# Reshaping a nanobody against trigger factor

The nanobody studied here covers a stretch of strands and nearby loops on the FKBP-type PPIase domain of trigger factor from Protochlamydia amoebophila. This surface has a hydrophobic patch bordered by charged and polar side chains. All structures and binding outcomes below are computed predictions, with none measured in an assay.

Target sequence: GDFINVDVTILEETPRLIIDNQRTQVNQSGLPSWIQEKVIGLNAGASAEGMTQPNEKFPDPDFKSVPFRVTVKTIWQGNMP

Starting nanobody: QVQLVESGGGLVQAGGSLRLSCAASGRTISDDAVAWFRRAPGKEREFVAAILSLIDFTYYTDSVKGRFTISRDHAKNTVSLQMNSLRPEDTAVYYCAASRVFRTGDTAYDSWGQGTRVTVSA

This is the structural model for those sequences.
Amino acid sequence: GDFINVDVTILEETPRLIIDNQRTQVNQSGLPSWIQEKVIGLNAGASAEGMTQPNEKFPDPDFKSVPFRVTVKTIWQGNMP
Amino acid sequence: QVQLVESGGGLVQAGGSLRLSCAASGRTISDDAVAWFRRAPGKEREFVAAILSLIDFTYYTDSVKGRFTISRDHAKNTVSLQMNSLRPEDTAVYYCAASRVFRTGDTAYDSWGQGTRVTVSA
């Protein structure tokens, strides 16, 4: 599948970048499913917003769901650097 | 402001396992990207694995995928690296590092531990 580069930002009072320009494959990624579903179908430059979800595998009892934005910076067809 | 201390290194035969821990003090690292890097003799420091617990994100360099697992301790100020199926080429000093933003390059990380030595014998 295609590769994309994404930013992920937490939308607190002062938005905070937490992942900077990370290359990932659209249907195969280290990104959580709840971020992956937001990037499906987006064009380069597009963003989607949602709420963070807890880590089901290793739950944090202090977890609090917060708004996030994922932005597709670039889209690469095939294996481009 | 944050102090990182690695532990769990040692000598192990190929095929064996080790579990490294990175304990943080001075402040909570629950919102940080925490990464393991390693340096083999004569080589530059290379990225191994990272976790960003805030969003359930883990990332591994290709040579360790399927063999290493990074996780956060329930104490929330400790990150662990479970290393299985170890190979002699995994021999290195392993460093824990923290940053507010995830990247695979070591220059993005401003807090570093002193390192723990892992030796994998044939």

Residues are numbered sequentially along each chain. At the start, the binder's CDR2 loop covers target Ile18 and Ile19, CDR3 runs along the same strand, and CDR1 reaches target Arg16. Each step alters the best design so far; swapped residues always belong to the binder.

## 1. Ile55 to Arg and Asp56 to Leu

In CDR2, Ile55 nestles among target Ile18, Ile19, Trp34 and Ile35, while Asp56 hydrogen-bonds to target Asn55. With these swaps, the binder is predicted to bind less avidly, and both are dropped. No reliable pose emerges, but burying a charge in a hydrophobic patch is a plausible cost.

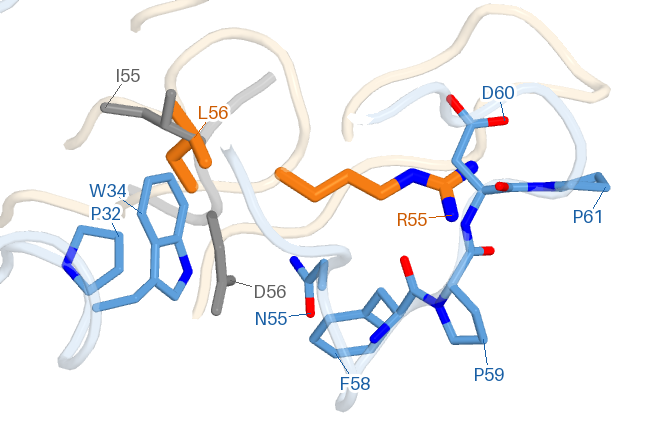
Ile55 to Arg and Asp56 to Leu are overlaid on the earlier pose near target Trp34 and Asn55, with old side chains gray, new ones orange and target residues blue. Throughout, dashed lines are the polar contacts of just the one model drawn; a bond that most other predictions lack is treated as absent in the text.

## 2. Phe57 to Pro and Arg103 to Ser

Phe57 in CDR2 rests on target Ile19, Gly30 and Leu31, and Arg103 in CDR3 forms a salt bridge with target Asp20. The pair disfavors predicted binding and is discarded. The binder cannot be placed confidently; losing either the ring or the charge could matter.

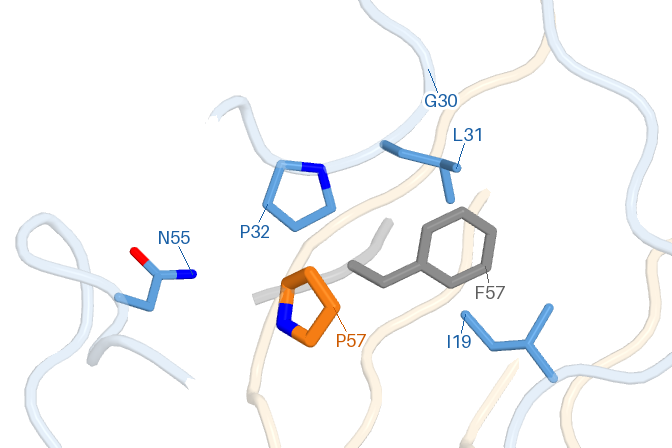
Phe57 to Pro is shown beside target Ile19, Gly30 and Leu31.

## 3. Thr58 to Gln

Thr58 in CDR2 only grazes target Gly30. The variant is expected to associate about as readily as the best design so far, so Thr stays. Gln reaches target Phe58, while binder Asp56 trades its hydrogen bond to target Asn55 for a salt bridge with target Lys57. Gains and losses may cancel.

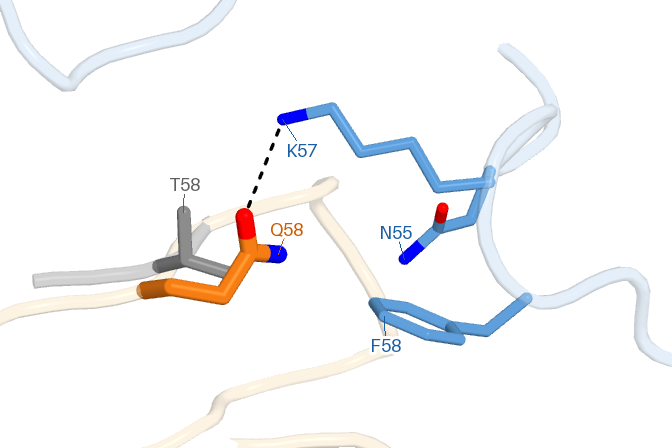
Thr58 to Gln is shown with target Asn55, Lys57 and Phe58.

## 4. Val101 to Tyr and Arg103 to Phe

In CDR3, Val101 touches target Leu17, and Arg103 pairs with target Asp20. The change is modelled as strongly affinity-reducing and is dropped. The pose is uncertain, though two bulky rings may fit poorly along this strand.

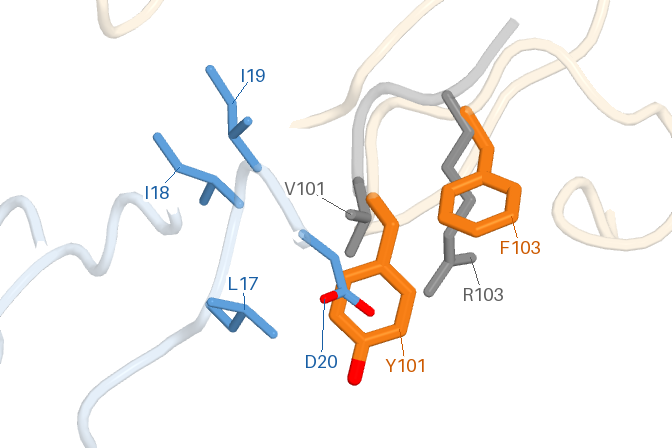
Val101 to Tyr and Arg103 to Phe appear along target Leu17 through Asp20.

## 5. Leu54 to Lys and Arg103 to Asn

Leu54 in CDR2 lies against target Ile10 and Ile18, and Arg103 still pairs with target Asp20. With these swaps, the binder is predicted to bind far more avidly, and both are carried forward.

The pose shifts. Lys54 forms a salt bridge with target Glu12, despite nearing positive target Arg16, and Asn103 hydrogen-bonds to the backbone of target Asp20 and Asn21. Both plausibly suit the patch's polar rim, but their contributions cannot be separated.

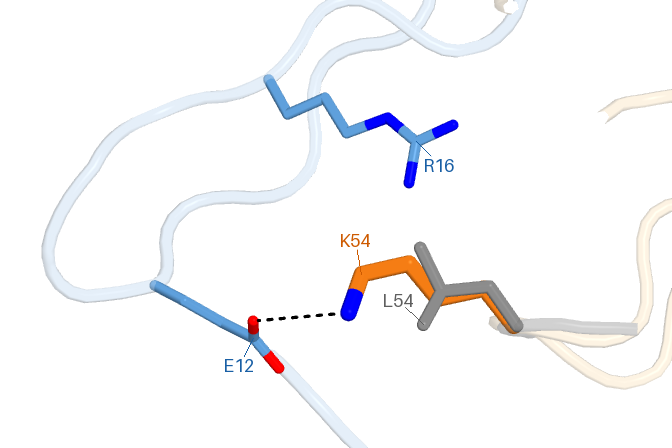
Leu54 to Lys appears near target Glu12 and Arg16, with the old binder overlaid on the new pose.

## 6. Ser53 to Pro and Phe57 to Trp

Ser53 in CDR2 has no steady partner, and Phe57 now rests on target Leu31 and Pro32. The pair favors predicted binding, and both swaps are kept.

Pro53 meets target Ile18. Trp57 preserves the ring contacts and adds a hydrogen bond to the backbone of target Gly30, something a Phe side chain cannot offer. Proline may also steady the loop, so either swap could be responsible.

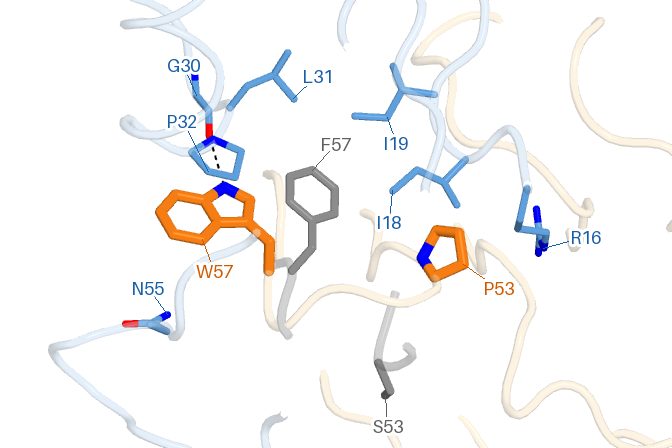
Ser53 to Pro and Phe57 to Trp are shown with target Ile18, Gly30, Leu31 and Pro32.

## 7. Ile55 to Val and Tyr59 to Ala

Ile55 contacts target Ile18 and Trp34, while Tyr59, also in CDR2, covers target Gly30. The variant is expected to associate much less readily and is set aside. Val keeps the same partners, but Ala loses contact, and binder Pro53 and Lys54 leave target Ile18. Trimming both side chains probably loosens the loop's fit.

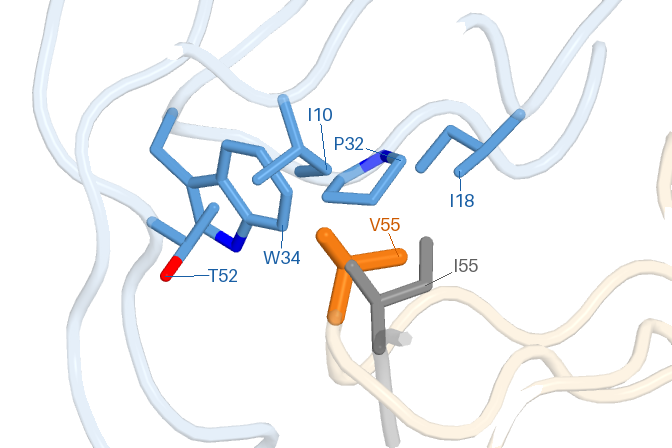
Ile55 to Val is shown near target Ile18 and Trp34.

## 8. Lys54 to Glu and Asn103 to His

Lys54 pairs with target Glu12 and lies along target Ile10, Arg16 and Ile18; Asn103 bonds to the target backbone. The change is computed to be strongly affinity-reducing and is dropped.

Glu54 pairs with target Arg16 but faces negative target Glu12, and binder Asp31 loses its hold on that arginine. His103 touches target Asp20 without the backbone bonds. Repulsion and lost hydrogen bonds may both contribute.

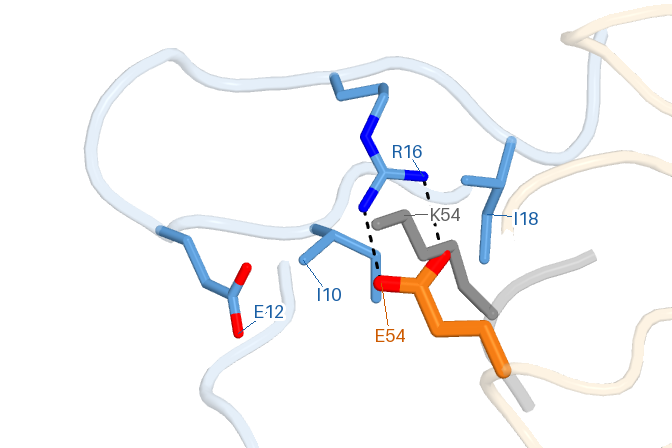
Lys54 to Glu is shown with target Glu12 and Arg16.

## 9. Phe102 to Asp

Phe102 in CDR3 bonds backbone to backbone with target Ile18 and Asp20, and leans on target Ile19 and Gln22. With Asp, the binder is predicted to bind far less avidly, so Phe stays. There is no dependable pose, but a small charged group presumably cannot replace the ring's packing.

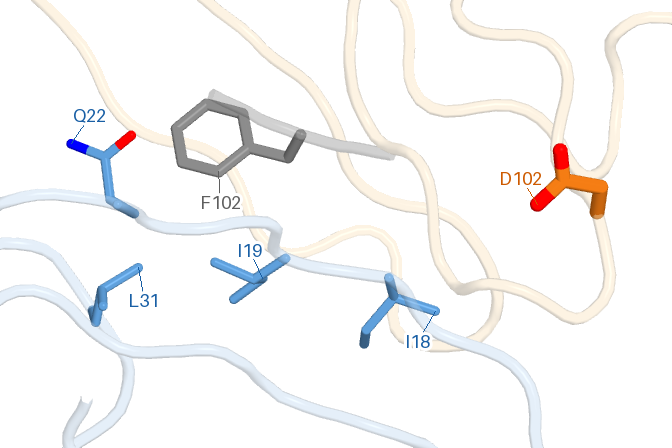
Phe102 to Asp is overlaid on the earlier pose beside target Ile19 and Gln22.

## 10. Arg100 to Thr

Arg100 in CDR3 lies against target Arg16 despite their like charges, and bonds to it through its own backbone. The swap has a roughly neutral influence on predicted binding and is not kept. Thr retains the backbone bond, and relief from repulsion may offset the lost packing.

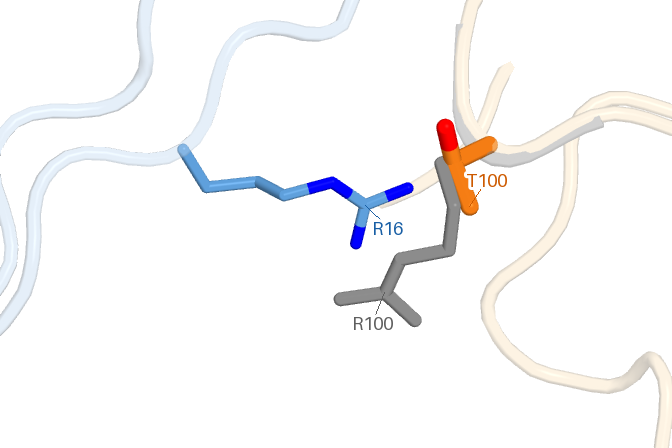
Arg100 to Thr is shown beside target Arg16.

## 11. Asp31 to Tyr

Asp31 in CDR1 holds target Arg16 by a salt bridge and a backbone hydrogen bond. The variant is expected to associate less readily, so Asp stays. Tyr keeps only the backbone bond, which suggests that the negative charge is useful here.

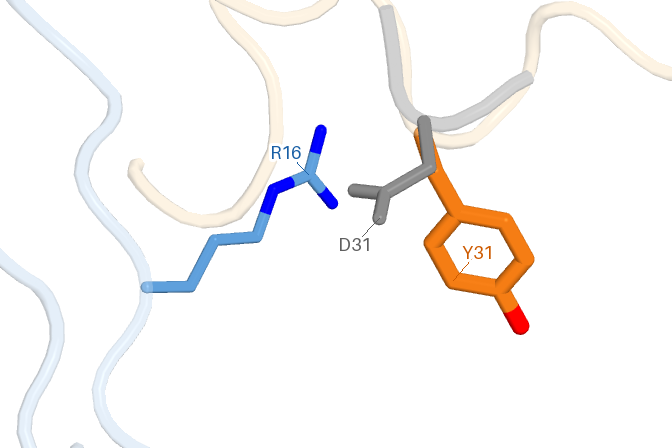
Asp31 to Tyr is shown beside target Arg16.

## 12. Phe102 to Leu

Phe102 pairs with the target strand and covers target Ile19 and Gln22. Leu is modelled as strongly affinity-reducing and is dropped. It still touches target Ile19, but loses target Gln22 and the backbone bond to target Asp20. Hydrophobicity alone seems insufficient; the ring's shape may keep CDR3 aligned.

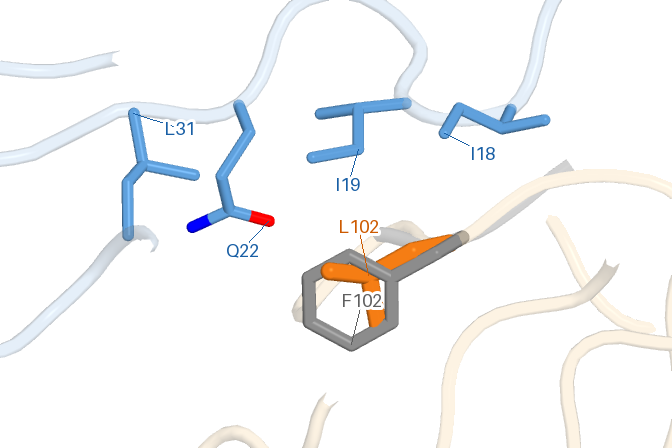
Phe102 to Leu is shown with target Ile18, Ile19 and Gln22.

## 13. Asp56 to Ser and Arg100 to Val

Asp56 rests against target Asn55, and Arg100 against target Arg16. With these swaps, the binder is predicted to bind less avidly, and neither is kept. Both new residues merely brush the target. Target Arg16 loses its backbone bond from binder position 100 and its salt bridge with binder Asp31, which may explain the decline.

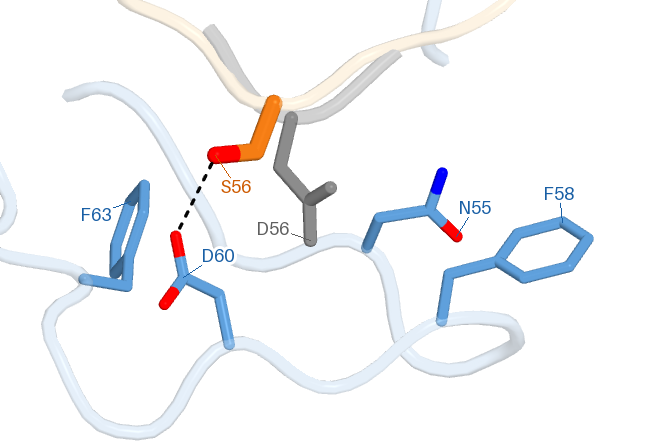
Asp56 to Ser is shown near target Asn55 and Asp60.

## 14. Thr58 to Gln

In the current pose, Thr58 has no steady target contact. The swap favors predicted binding and is carried forward. Gln touches target Phe58, as in step 3, but now also hydrogen-bonds to target Asn55. The intervening swaps have probably repositioned the loop, showing how a swap's value can depend on its surroundings.

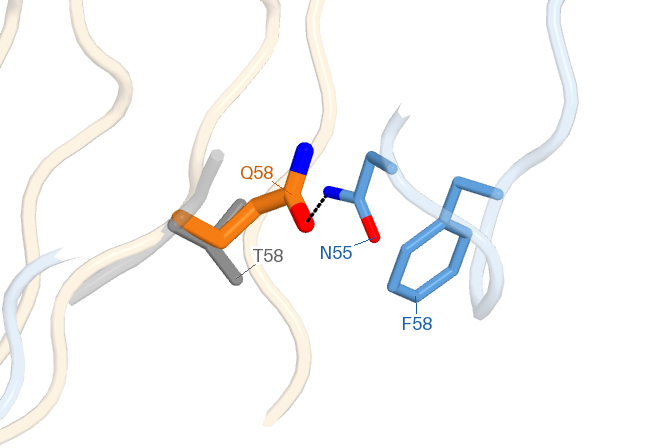
Thr58 to Gln is shown with target Asn55 and Phe58.

## 15. Asp31 to Glu and Tyr59 to Val

Asp31 pairs with target Arg16, and Tyr59 now covers target Gly30 and Leu31. The variant is expected to associate less readily and is set aside. Glu keeps the charge yet loses the salt bridge, while Val scarcely reaches target Gly30. Side-chain length may matter at either site.

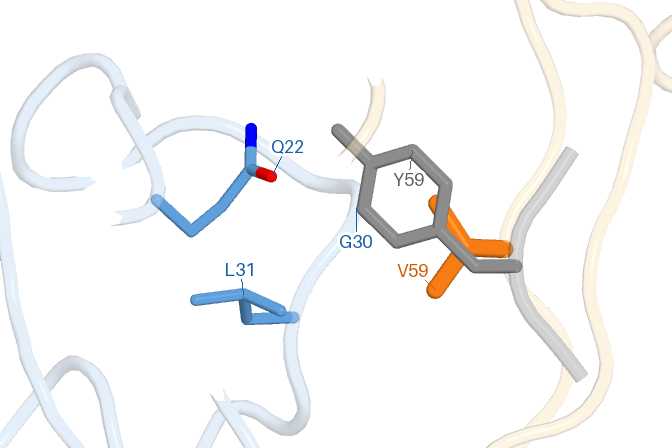
Tyr59 to Val is shown near target Gly30 and Leu31.

## 16. Ile55 to Leu and Thr104 to His

Ile55 sits on target Ile18 and Trp34, while Thr104 in CDR3 both touches and hydrogen-bonds to target Gln22. The change is computed to be strongly affinity-reducing and is dropped.

Leu keeps its partners and adds target Thr52. His keeps the hydrogen bonds but loses the packing, and binder Trp57 loses its bond to target Gly30. These modest changes do not fully explain so large a drop.

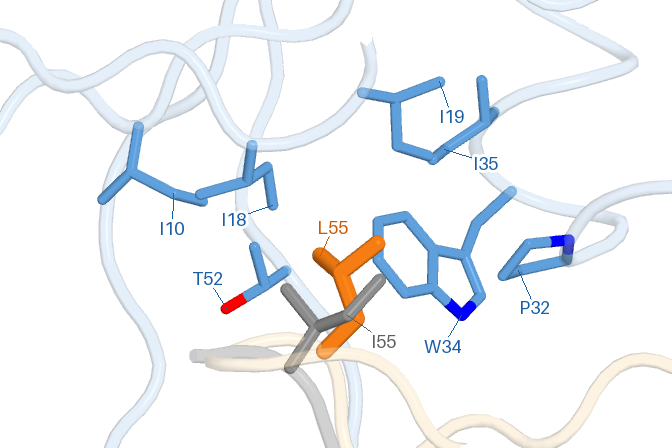
Ile55 to Leu is shown among target Ile18, Trp34 and Thr52.

## 17. Pro53 to Tyr and Thr104 to Gly

Pro53 touches target Ile18, and Thr104 holds target Gln22. With these swaps, the binder is predicted to bind far less avidly, and neither is kept. Tyr bonds to target Asp60 instead, Gly makes no steady contact, and binder Lys54 leaves target Arg16 and Ile18. Lost contacts and more flexible loops are both plausible causes.

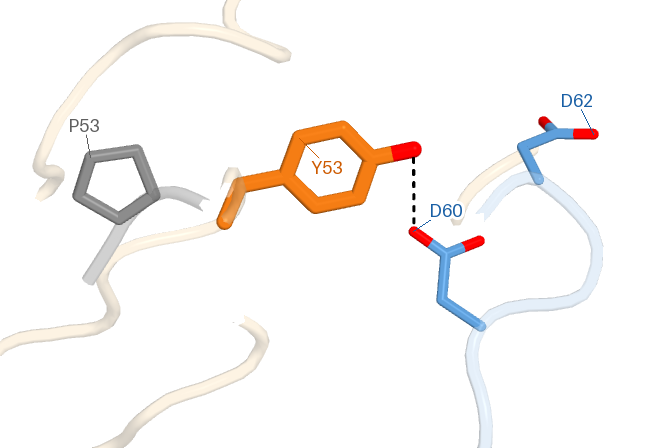
Pro53 to Tyr appears near target Asp60 and Asp62, with the old binder overlaid on the new pose.

## The resulting design

The best design overall comes from step 14 and is predicted to bind far better than the start. It carries Ser53 to Pro, Leu54 to Lys, Phe57 to Trp, Thr58 to Gln and Arg103 to Asn.

Final nanobody: QVQLVESGGGLVQAGGSLRLSCAASGRTISDDAVAWFRRAPGKEREFVAAILPKIDWQYYTDSVKGRFTISRDHAKNTVSLQMNSLRPEDTAVYYCAASRVFNTGDTAYDSWGQGTRVTVSA

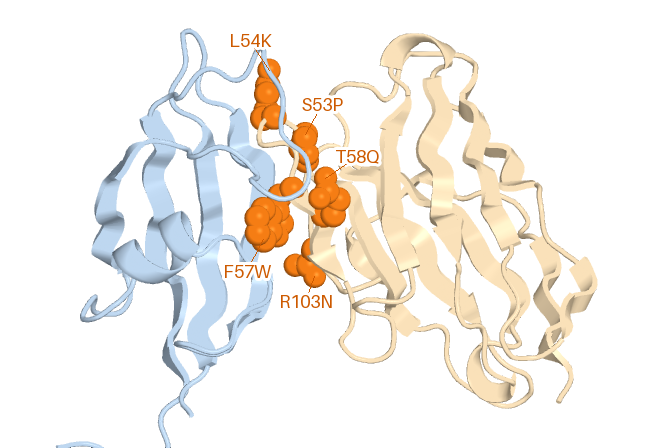
The whole final complex shows the target in pale blue and the binder in pale orange, with side chains that differ from the start as orange spheres.

## What this target wants

The predictions favor a CDR3 paired with the target strand around Ile18 to Asp20. Aromatic binder Phe102 has the clearest support. Beside it, small polar Asn103 and Thr104 supply hydrogen bonds, although neither is tested alone.

In CDR2, the favored design covers target Ile18 with Pro53, Lys54 and Ile55, and the target loop at Gly30 and Leu31 with aromatic Trp57 and Tyr59, again on evidence from paired swaps. Single swaps support binder Asp31 opposite target Arg16, and binder Gln58 once its amide can reach target Asn55.

The predictions argue against removing the ring at binder position 102 and, less directly, against charge at 55, an acid at 54 or a small residue at 59. Even conservative swaps deserve caution where they disturb close packing or backbone hydrogen bonds.